# Nanobody design against a DUF2922 domain-containing protein

The target is a DUF2922 domain-containing protein from Lacticaseibacillus nasuensis.

Target sequence: MQTLQLIFTDTNGGRRVLSLARAEAPDADVIRQAMQAIADTKLFKKDDNVIYATPVAANGVVTETHALYLA

Starting nanobody, numbered sequentially along the chain: QVQLVESGGGLVQAGASLRLSCAASGSFFNAPFYLVGWYRQAPGKQRELVAAIIGADGRINYADSVKGRFTISRDRAKNMVYLQMNSLKPEDTAVYYCNFGYMGRTIFSSSWGQGTQVTVSS

Folding the sequences together gives this model.
Amino acid sequence: MQTLQLIFTDTNGGRRVLSLARAEAPDADVIRQAMQAIADTKLFKKDDNVIYATPVAANGVVTETHALYLA
Amino acid sequence: QVQLVESGGGLVQAGASLRLSCAASGSFFNAPFYLVGWYRQAPGKQRELVAAIIGADGRINYADSVKGRFTISRDRAKNMVYLQMNSLKPEDTAVYYCNFGYMGRTIFSSSWGQGTQVTVSS
């Protein structure tokens, strides 16, 4: 199971991550458009800090479990 | 293209409540990511986002002008989004639109409904 991490900078310069569970990643341009749509809202904020303000990167994260012992 | 139909608008007195509905014609809510929101546009003003849900983590947020009075919700089974508007004020008068942004594999899609008029008299 792949996790898609969408990385933003908030308006104070802090790093913010929005995580999605997904079986396979969308094309990079599609991810960029989705991230820009979130940023364009400017609605997701804490106090005056817009959390998802500037898109930075997107990562696909895969976790593998290797069984080393089975009773 | 997904079709969106807003309903539930009307003319009410200040202090009243209304519930807006947005019916979607597709299975949008099954996508791993969507951004759904209610916007409004008063005469002579720019369209403003008043409430939104990010489908990935379910995060909801509201414009300061409606916080505490409006509640956005969704029904995945019925492909519906709702906006419960309580304690309505004359400044809430606007055409209200729902918007769906959804991330497919090869396309990001954004769709608007036709709008529903809300008029609040003092």
């Amino acid at each position: 199971m792949q996790t898609l991490q969408l990385i933003f900078t908030d308006t104070n310069g802090g790093r913010r991550v929005l995580s999605l569970a997904r079986a396979e990643a969308p094309d990079a341009d599609v991810i960029r458009q989705a991230m820009q749509a979130i940023a364009d809202t400017k609605l997701f904020k804490k106090d005056d800090n817009v959390i998802y303000a500037t898109p930075v990167a997107a990562n696909g994260v895969v976790t593998e479990t290797h069984a080393l012992y089975l009773a | 293209q997904v079709q969106l139909v807003e309903s539930g608008g009307g003319l009410v007195q200040a202090g009243a409540s209304l519930r807006l509905s947005c019916a979607a014609s597709g299975s949008f809510f099954n996508a791993p990511f969507y951004l759904v929101g209610w916007y409004r546009q008063a005469p002579g003003k720019q369209r403003e986002l008043v409430a939104a849900i990010i489908g990935a983590d379910g995060r909801i947020n509201y414009a300061d002008s409606v916080k505490g009075r409006f509640t956005i919700s969704r029904d995945r089974a019925k492909n519906m989004v709702y906006l419960q508007m309580n304690s309505l004020k004359p400044e809430d008068t606007a055409v209200y639109y729902c918007n769906f942004g959804y991330m497919g594999r090869t396309i990001f899609s954004s769709s608007w409904g036709q709008g529903t008029q809300v008029t609040v008299s003092s």

All structures and outcomes here come from computation, and none has been measured in an experiment.

## Round 1: Leu35Pro

Leu35, in the binder's CDR1, rests against the target's Ala37 and Phe44. With proline here, the design scores far below the starting nanobody. The variant has no reliable modelled pose. Proline is shorter and restricts the backbone, so it may both remove a hydrophobic contact and distort the loop.

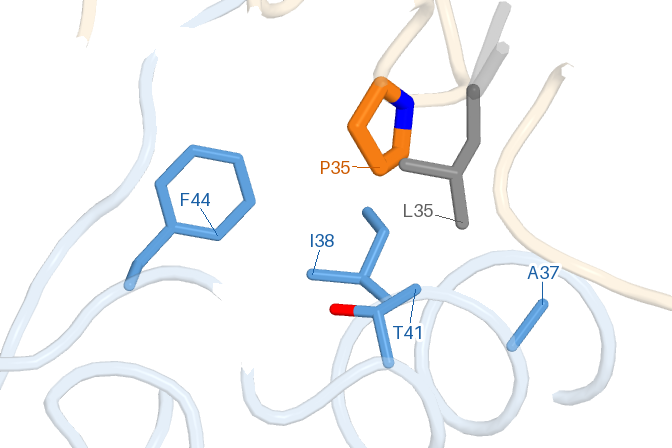
Leu35Pro near target Ala37, Ile38, Thr41 and Phe44, with the old side chain gray, the new one orange and target residues blue. The close-ups each come from a single predicted structure, whose polar contacts are dashed; the description keeps to bonds found in a majority of the models.

## Round 2: Met103Val

Met103 in CDR3 lies among the target's Pro26, Val30, Ile31 and Ala34. Predicted binding is weaker with valine, and the starting design remains the running best. The complex cannot be modelled with confidence, but a short, branched side chain probably lacks methionine's reach into this hydrophobic pocket.

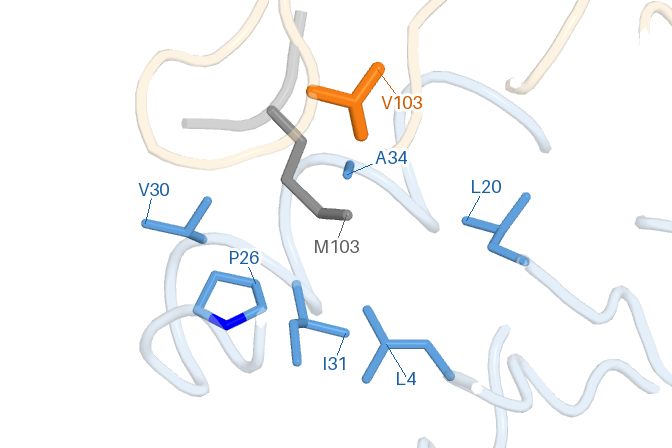
Met103Val with target Leu4, Leu20, Pro26, Val30, Ile31 and Ala34.

## Round 3: Pro32Asp

Pro32 in CDR1 sits against the target's Arg22. Aspartate brings a predicted gain, and this design becomes the running best. Asp32 forms a salt bridge with Arg22, a plausible source of the gain. The loop also rearranges: binder Phe33 leaves target Leu20, Ala34 and Ile38, while binder Tyr34 settles onto target Ala34, Ala37 and Ile38.

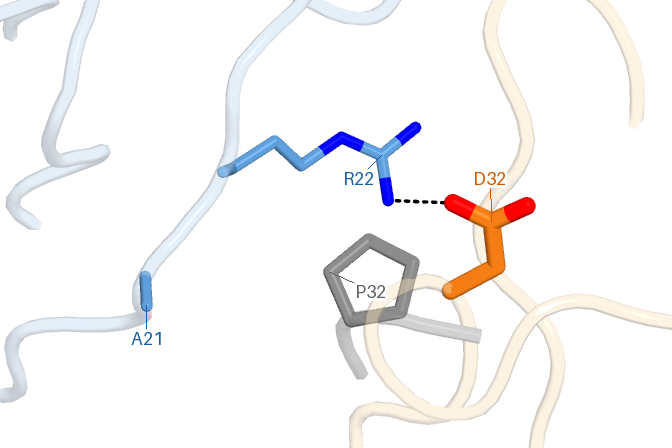
Pro32Asp beside target Ala21 and Arg22.

## Round 4: Phe108Ser

Phe108 in CDR3 covers Val30, Gln33 and Ala34 on the target's helix. The serine variant scores below the running best and is dropped. Of those partners, Ser108 keeps only Val30, which suggests that this surface needs a broad nonpolar side chain. Elsewhere, binder Asp64 loses a salt bridge with target Lys45.

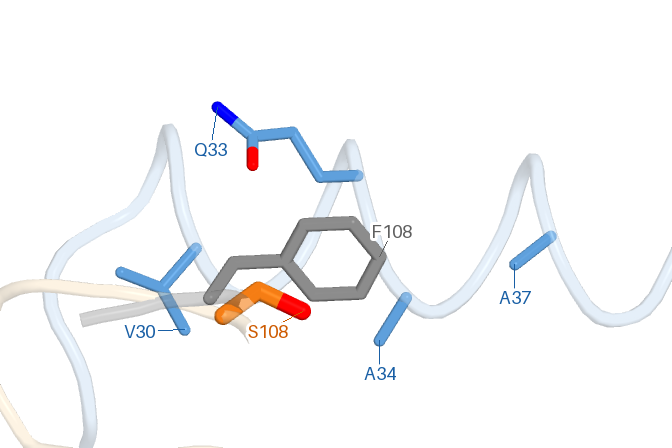
Phe108Ser with target Val30, Gln33, Ala34 and Ala37.

## Round 5: Ile54Leu

Ile54 in CDR2 fills a hydrophobic patch made of the target's Leu18, Ile38, Phe44 and Tyr52. Leucine strengthens predicted binding and is carried forward. It touches the same residues, so the contacts alone do not explain the gain. Branching one carbon farther from the backbone may give a better fit.

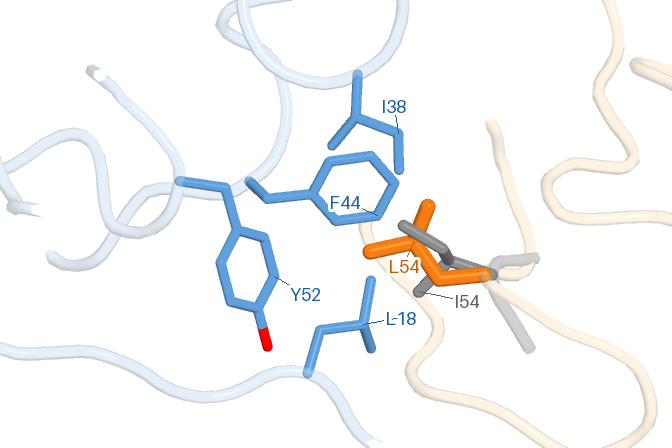
Ile54Leu among target Leu18, Ile38, Phe44 and Tyr52.

## Round 6: Arg59Val

In the running best, Arg59 of CDR2 hydrogen-bonds to the target's Tyr52. Changing it to valine causes a large predicted loss. Val59 only grazes target Phe44 and appears too short to engage Tyr52.

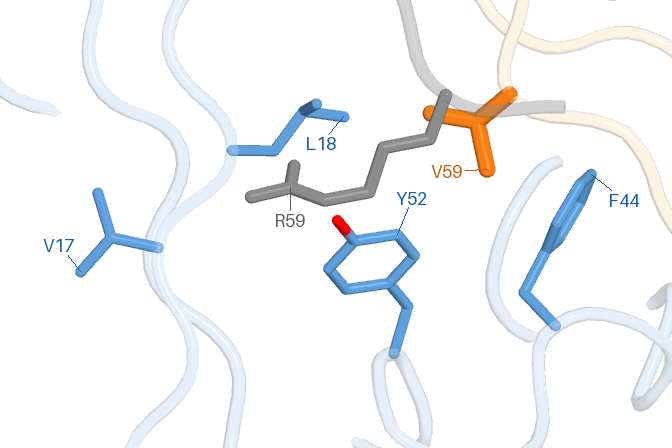
Arg59Val with target Val17, Leu18, Phe44 and Tyr52.

## Round 7: Asn61Leu

Asn61 in CDR2 hydrogen-bonds to the backbone of the target's Leu43 and Lys45, and leans on Leu43 and Phe44. Predicted binding is much weaker with leucine. Leu61 keeps the packing, but its side chain cannot make hydrogen bonds, which likely leaves the target's backbone groups without a partner. Binder Leu54 also slips away from target Ile38 and Tyr52.

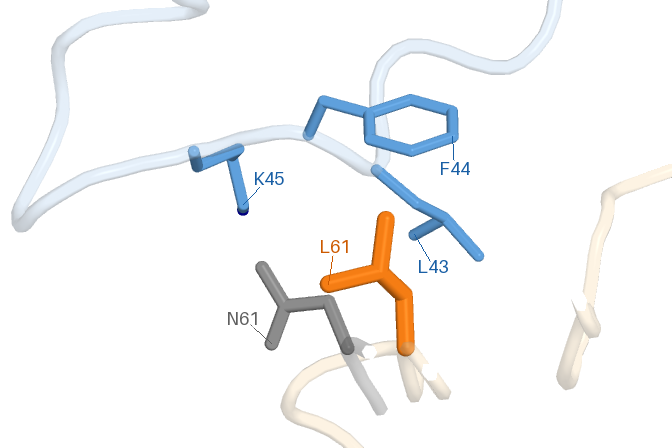
Asn61Leu against target Leu43, Phe44 and Lys45.

## Round 8: Leu54Arg, Gly104Pro and Ile107Thr

Binder Leu54 occupies the patch around target Ile38 and Phe44. In CDR3, Gly104 brushes target Arg22, Pro26 and Val30, and Ile107 just reaches Val30. Together the changes score far below the running best, and no dependable pose emerges. A charge in the hydrophobic patch or a stiffer CDR3 could be responsible, but this round cannot separate the effects.

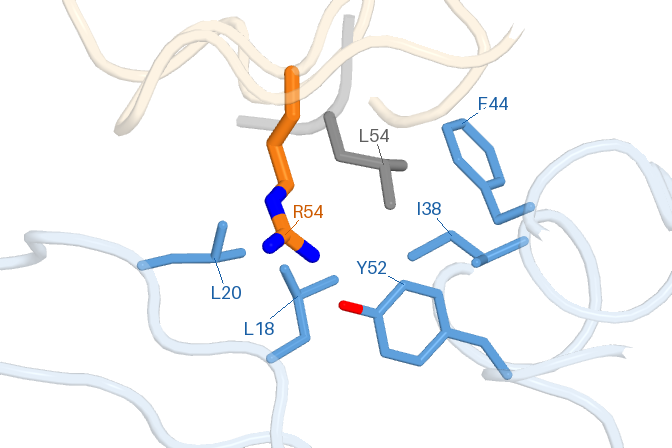
Leu54Arg, with the variant overlaid on the earlier design's pose, near target Leu18, Leu20, Ile38, Phe44 and Tyr52.

## Round 9: Leu54Met, Gly104Thr and Thr106Ala

Binder Leu54 and Gly104 start from the same contacts as before, and Thr106 in CDR3 lightly touches target Asp27 and Val30. The combination gives a large predicted loss and is not kept. Met54 retains leucine's partners, while Thr104 and Ala106 stay at the margin. Binder Phe33 replaces Tyr34 on the target helix, and binder Arg105 gains a salt bridge with target Glu24. These shifts do not identify which change is costly.

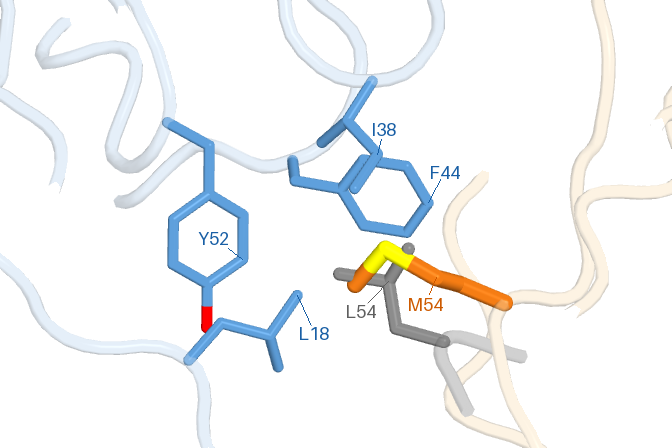
Leu54Met among target Leu18, Ile38, Phe44 and Tyr52.

## Round 10: Asp32Ser

Binder Asp32 holds the salt bridge with target Arg22. Serine leaves predicted binding much weaker than that of the running best. Ser32 still hydrogen-bonds to Arg22 but carries no charge, and CDR1 reverts to placing Phe33 on the target instead of Tyr34. Since aspartate outscores both proline and serine, its negative charge probably matters, either directly or through the loop's arrangement.

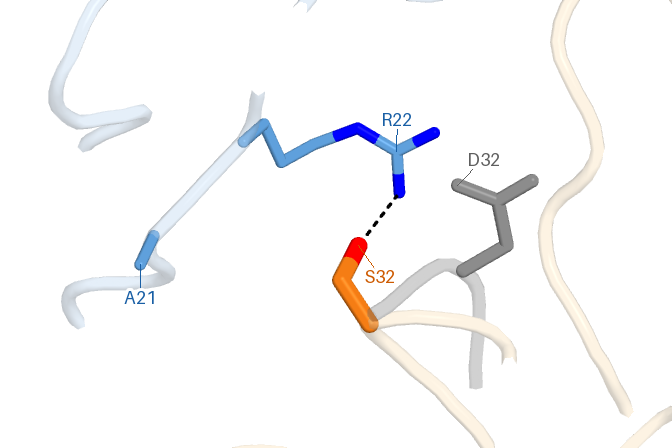
Asp32Ser beside target Ala21 and Arg22.

## Round 11: Gly58Asn, Gly101Asn and Ser109Thr

Gly58 lies in CDR2, and Gly101 and Ser109 in CDR3. None is in sustained contact with the target. The variant scores above the running best and takes its place, with all three changes carried forward.

Of the new residues, only Asn101 reaches the target, grazing Ala37. Binder Tyr34 gives up target Ala37 but gains a hydrogen bond to the backbone of target Ala34, and binder Leu35 gains packing on Ala37 and Ile38. The Asp32 salt bridge is lost, as is binder Met103's contact with target Val30. The benefit may come from reshaped loops, and no single change can be credited.

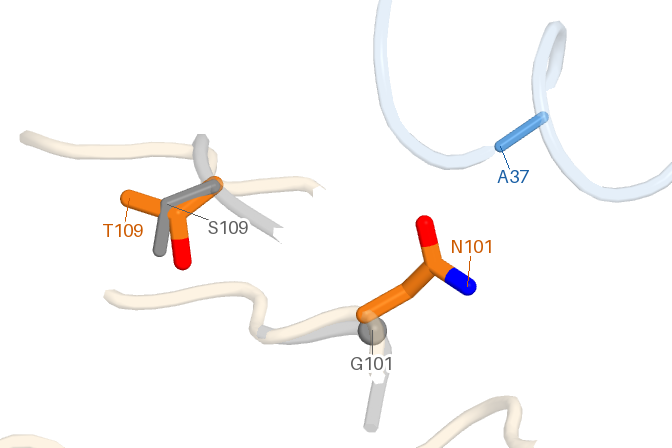
Gly101Asn and Ser109Thr, shown with target Ala37.

## Round 12: Phe33Leu

Binder Phe33 in CDR1 now has no lasting contact with the target. Replacing it with leucine produces a large predicted loss. Leu33 is also out of contact, but its neighbour Tyr34 loses its hydrogen bond and its packing on target Ala34 and Ile38, although the Asp32 salt bridge returns. The phenylalanine ring may help CDR1 present an aromatic side chain to the helix.

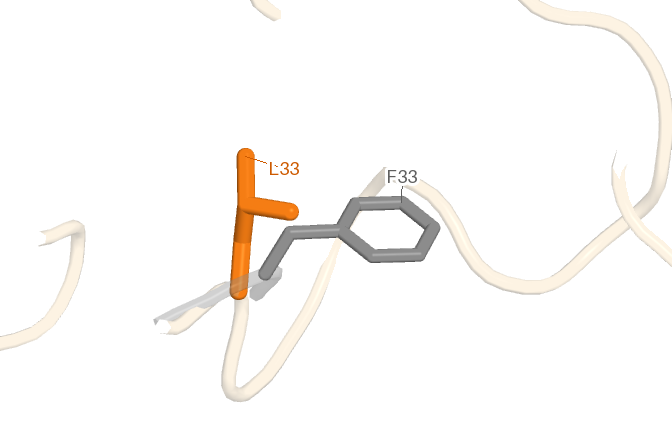
Phe33Leu, with no target residue near enough to be drawn.

## Round 13: Tyr102Leu

Tyr102 in CDR3 makes no consistent contact with the target. The leucine variant scores about level with the running best, which stays in place. Leu102 also stays clear of the target, which may explain the tolerance. The Asp32 salt bridge reappears and binder Met103 reaches target Ile31, with no net predicted gain.

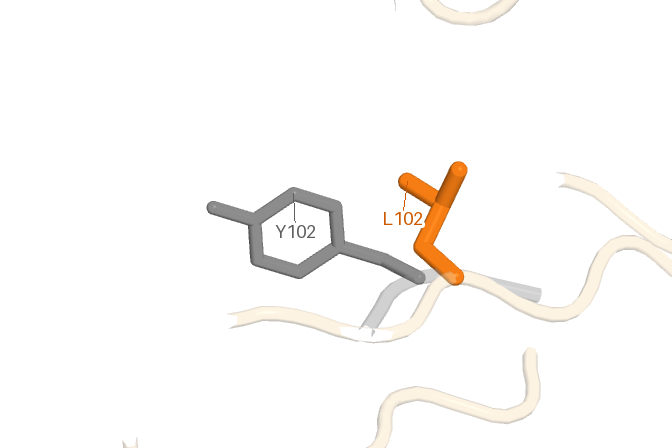
Tyr102Leu, with no target residue within drawing range.

## Round 14: Arg105Gly, Thr106Asn and Ile107Arg

In CDR3, the backbone of Arg105 hydrogen-bonds to that of target Asp27. Thr106 skims target Asp27 and Val30, and Ile107 skims Val30. Predicted binding is weaker for the combination, and it is set aside.

Gly105 loses the backbone bond, and Arg107 remains peripheral. Asn106 packs against target Pro26 and Asp27 and hydrogen-bonds to both the side chain and backbone of Asp27. Binder Phe33 again displaces Tyr34. The new bonds apparently do not make up for what is lost.

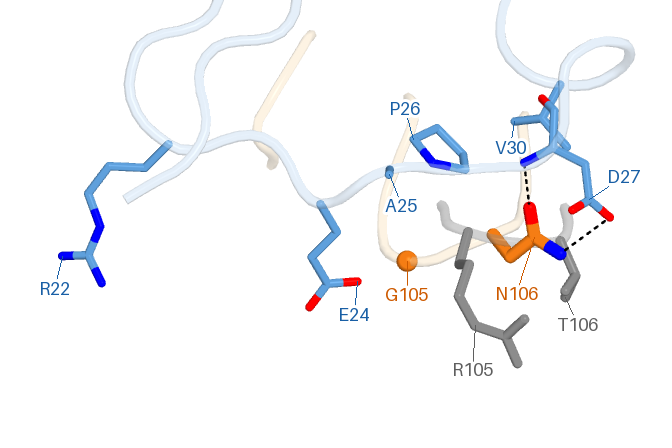
Arg105Gly and Thr106Asn with target Arg22, Glu24, Ala25, Pro26, Asp27 and Val30.

## Round 15: Arg105Gly

This round changes only binder Arg105, the backbone partner of target Asp27. The design scores far below the running best. Gly105 keeps the backbone bond and binder Met103 gains target Val30 and Ile31, so the contacts do not account for the loss. Glycine may loosen the loop, and it removes a positive charge near the acidic Glu24 and Asp27. The milder loss in round 14 suggests that the accompanying changes partly compensate.

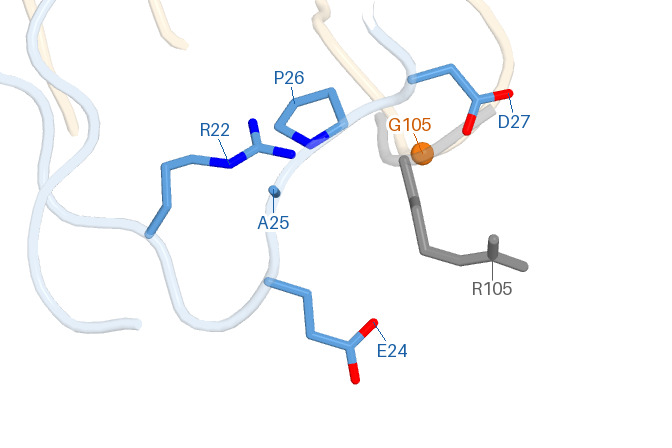
Arg105Gly along target Arg22, Glu24, Ala25, Pro26 and Asp27.

## Round 16: Met103Ser

Binder Met103 now packs against target Leu4, Pro26 and Ala34, and its backbone hydrogen-bonds to Arg22. Serine brings a large predicted loss. Ser103 makes a hydrogen bond to Arg22 but none of the hydrophobic contacts, and a new salt bridge from binder Arg105 to target Asp27 does not offset this. As with valine, the side chain seems too short for the pocket.

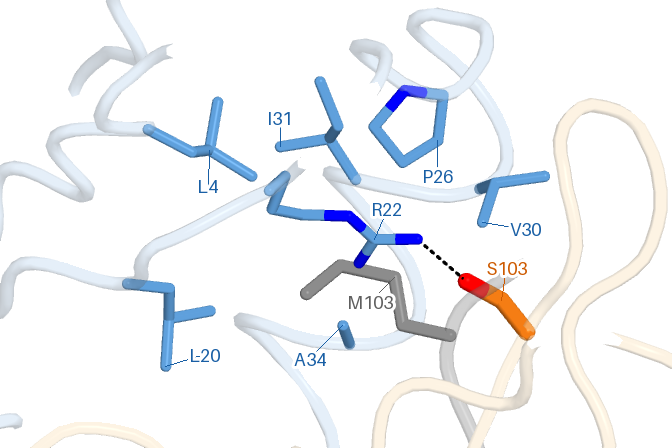
Met103Ser with target Leu4, Leu20, Arg22, Pro26, Val30, Ile31 and Ala34.

## Round 17: Arg59Trp

Binder Arg59 both hydrogen-bonds to target Tyr52 and lies against it. With tryptophan, predicted binding is essentially unchanged, and the running best stands. Trp59 trades the hydrogen bond for packing across target Phe44, Lys45, Lys46, Ile51 and Tyr52. In CDR1, Phe33 takes over from Tyr34 and the Asp32 salt bridge returns. Set beside the valine result, this suggests that position 59 needs enough reach to engage Tyr52, by either kind of contact.

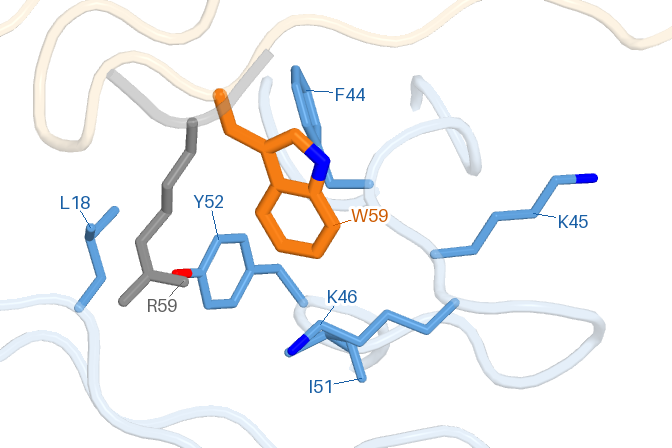
Arg59Trp with target Leu18, Phe44, Lys45, Lys46, Ile51 and Tyr52.

## The final design

The best design overall comes from round 11 and carries Pro32Asp, Ile54Leu, Gly58Asn, Gly101Asn and Ser109Thr. It scores far above the starting nanobody, and its interface is modelled with confidence.

Final sequence: QVQLVESGGGLVQAGASLRLSCAASGSFFNADFYLVGWYRQAPGKQRELVAAILGADNRINYADSVKGRFTISRDRAKNMVYLQMNSLKPEDTAVYYCNFNYMGRTIFTSSWGQGTQVTVSS

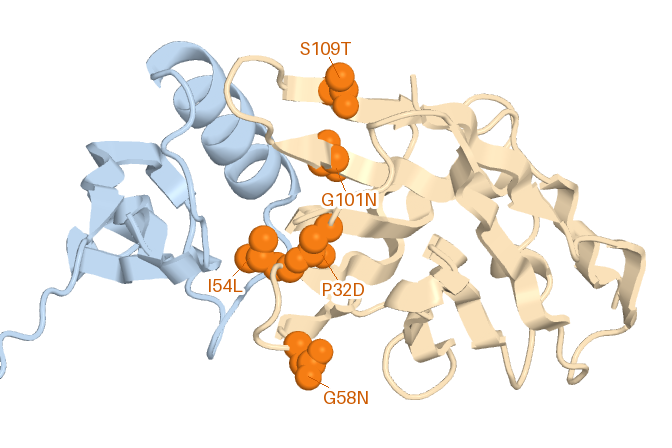
The whole final complex, with the target pale blue, the binder pale orange and side chains that differ from the start as orange spheres.

## What this target wants from a binder

The predictions favor hydrophobic cover of the target's helix from Val30 to Thr41 and of the patch around Phe44. On the binder, this means leucine at 54 and 35, a long nonpolar side chain such as methionine at 103, and a broad one such as phenylalanine at 108. Binder Tyr34 adds packing and a hydrogen bond on the helix. Binder Leu49 and Ala52, neither of them varied, cover target Thr41, Leu43 and Phe44.

Around this core, the predictions favor asparagine at binder position 61 to bond with the target backbone, a large side chain at 59 to reach target Tyr52, and arginine at 105 beside the acidic loop. Aspartate is preferred at 32, although its salt bridge with target Arg22 is absent from the final model. Asn58, Asn101 and Thr109 are supported only as a set.

The predictions argue against proline at 35, small side chains at 59, 103, 105 or 108, and a purely nonpolar replacement at 61. Residues out of contact also need care: binder Tyr102 tolerates leucine, but the same change at Phe33 carries a large predicted loss.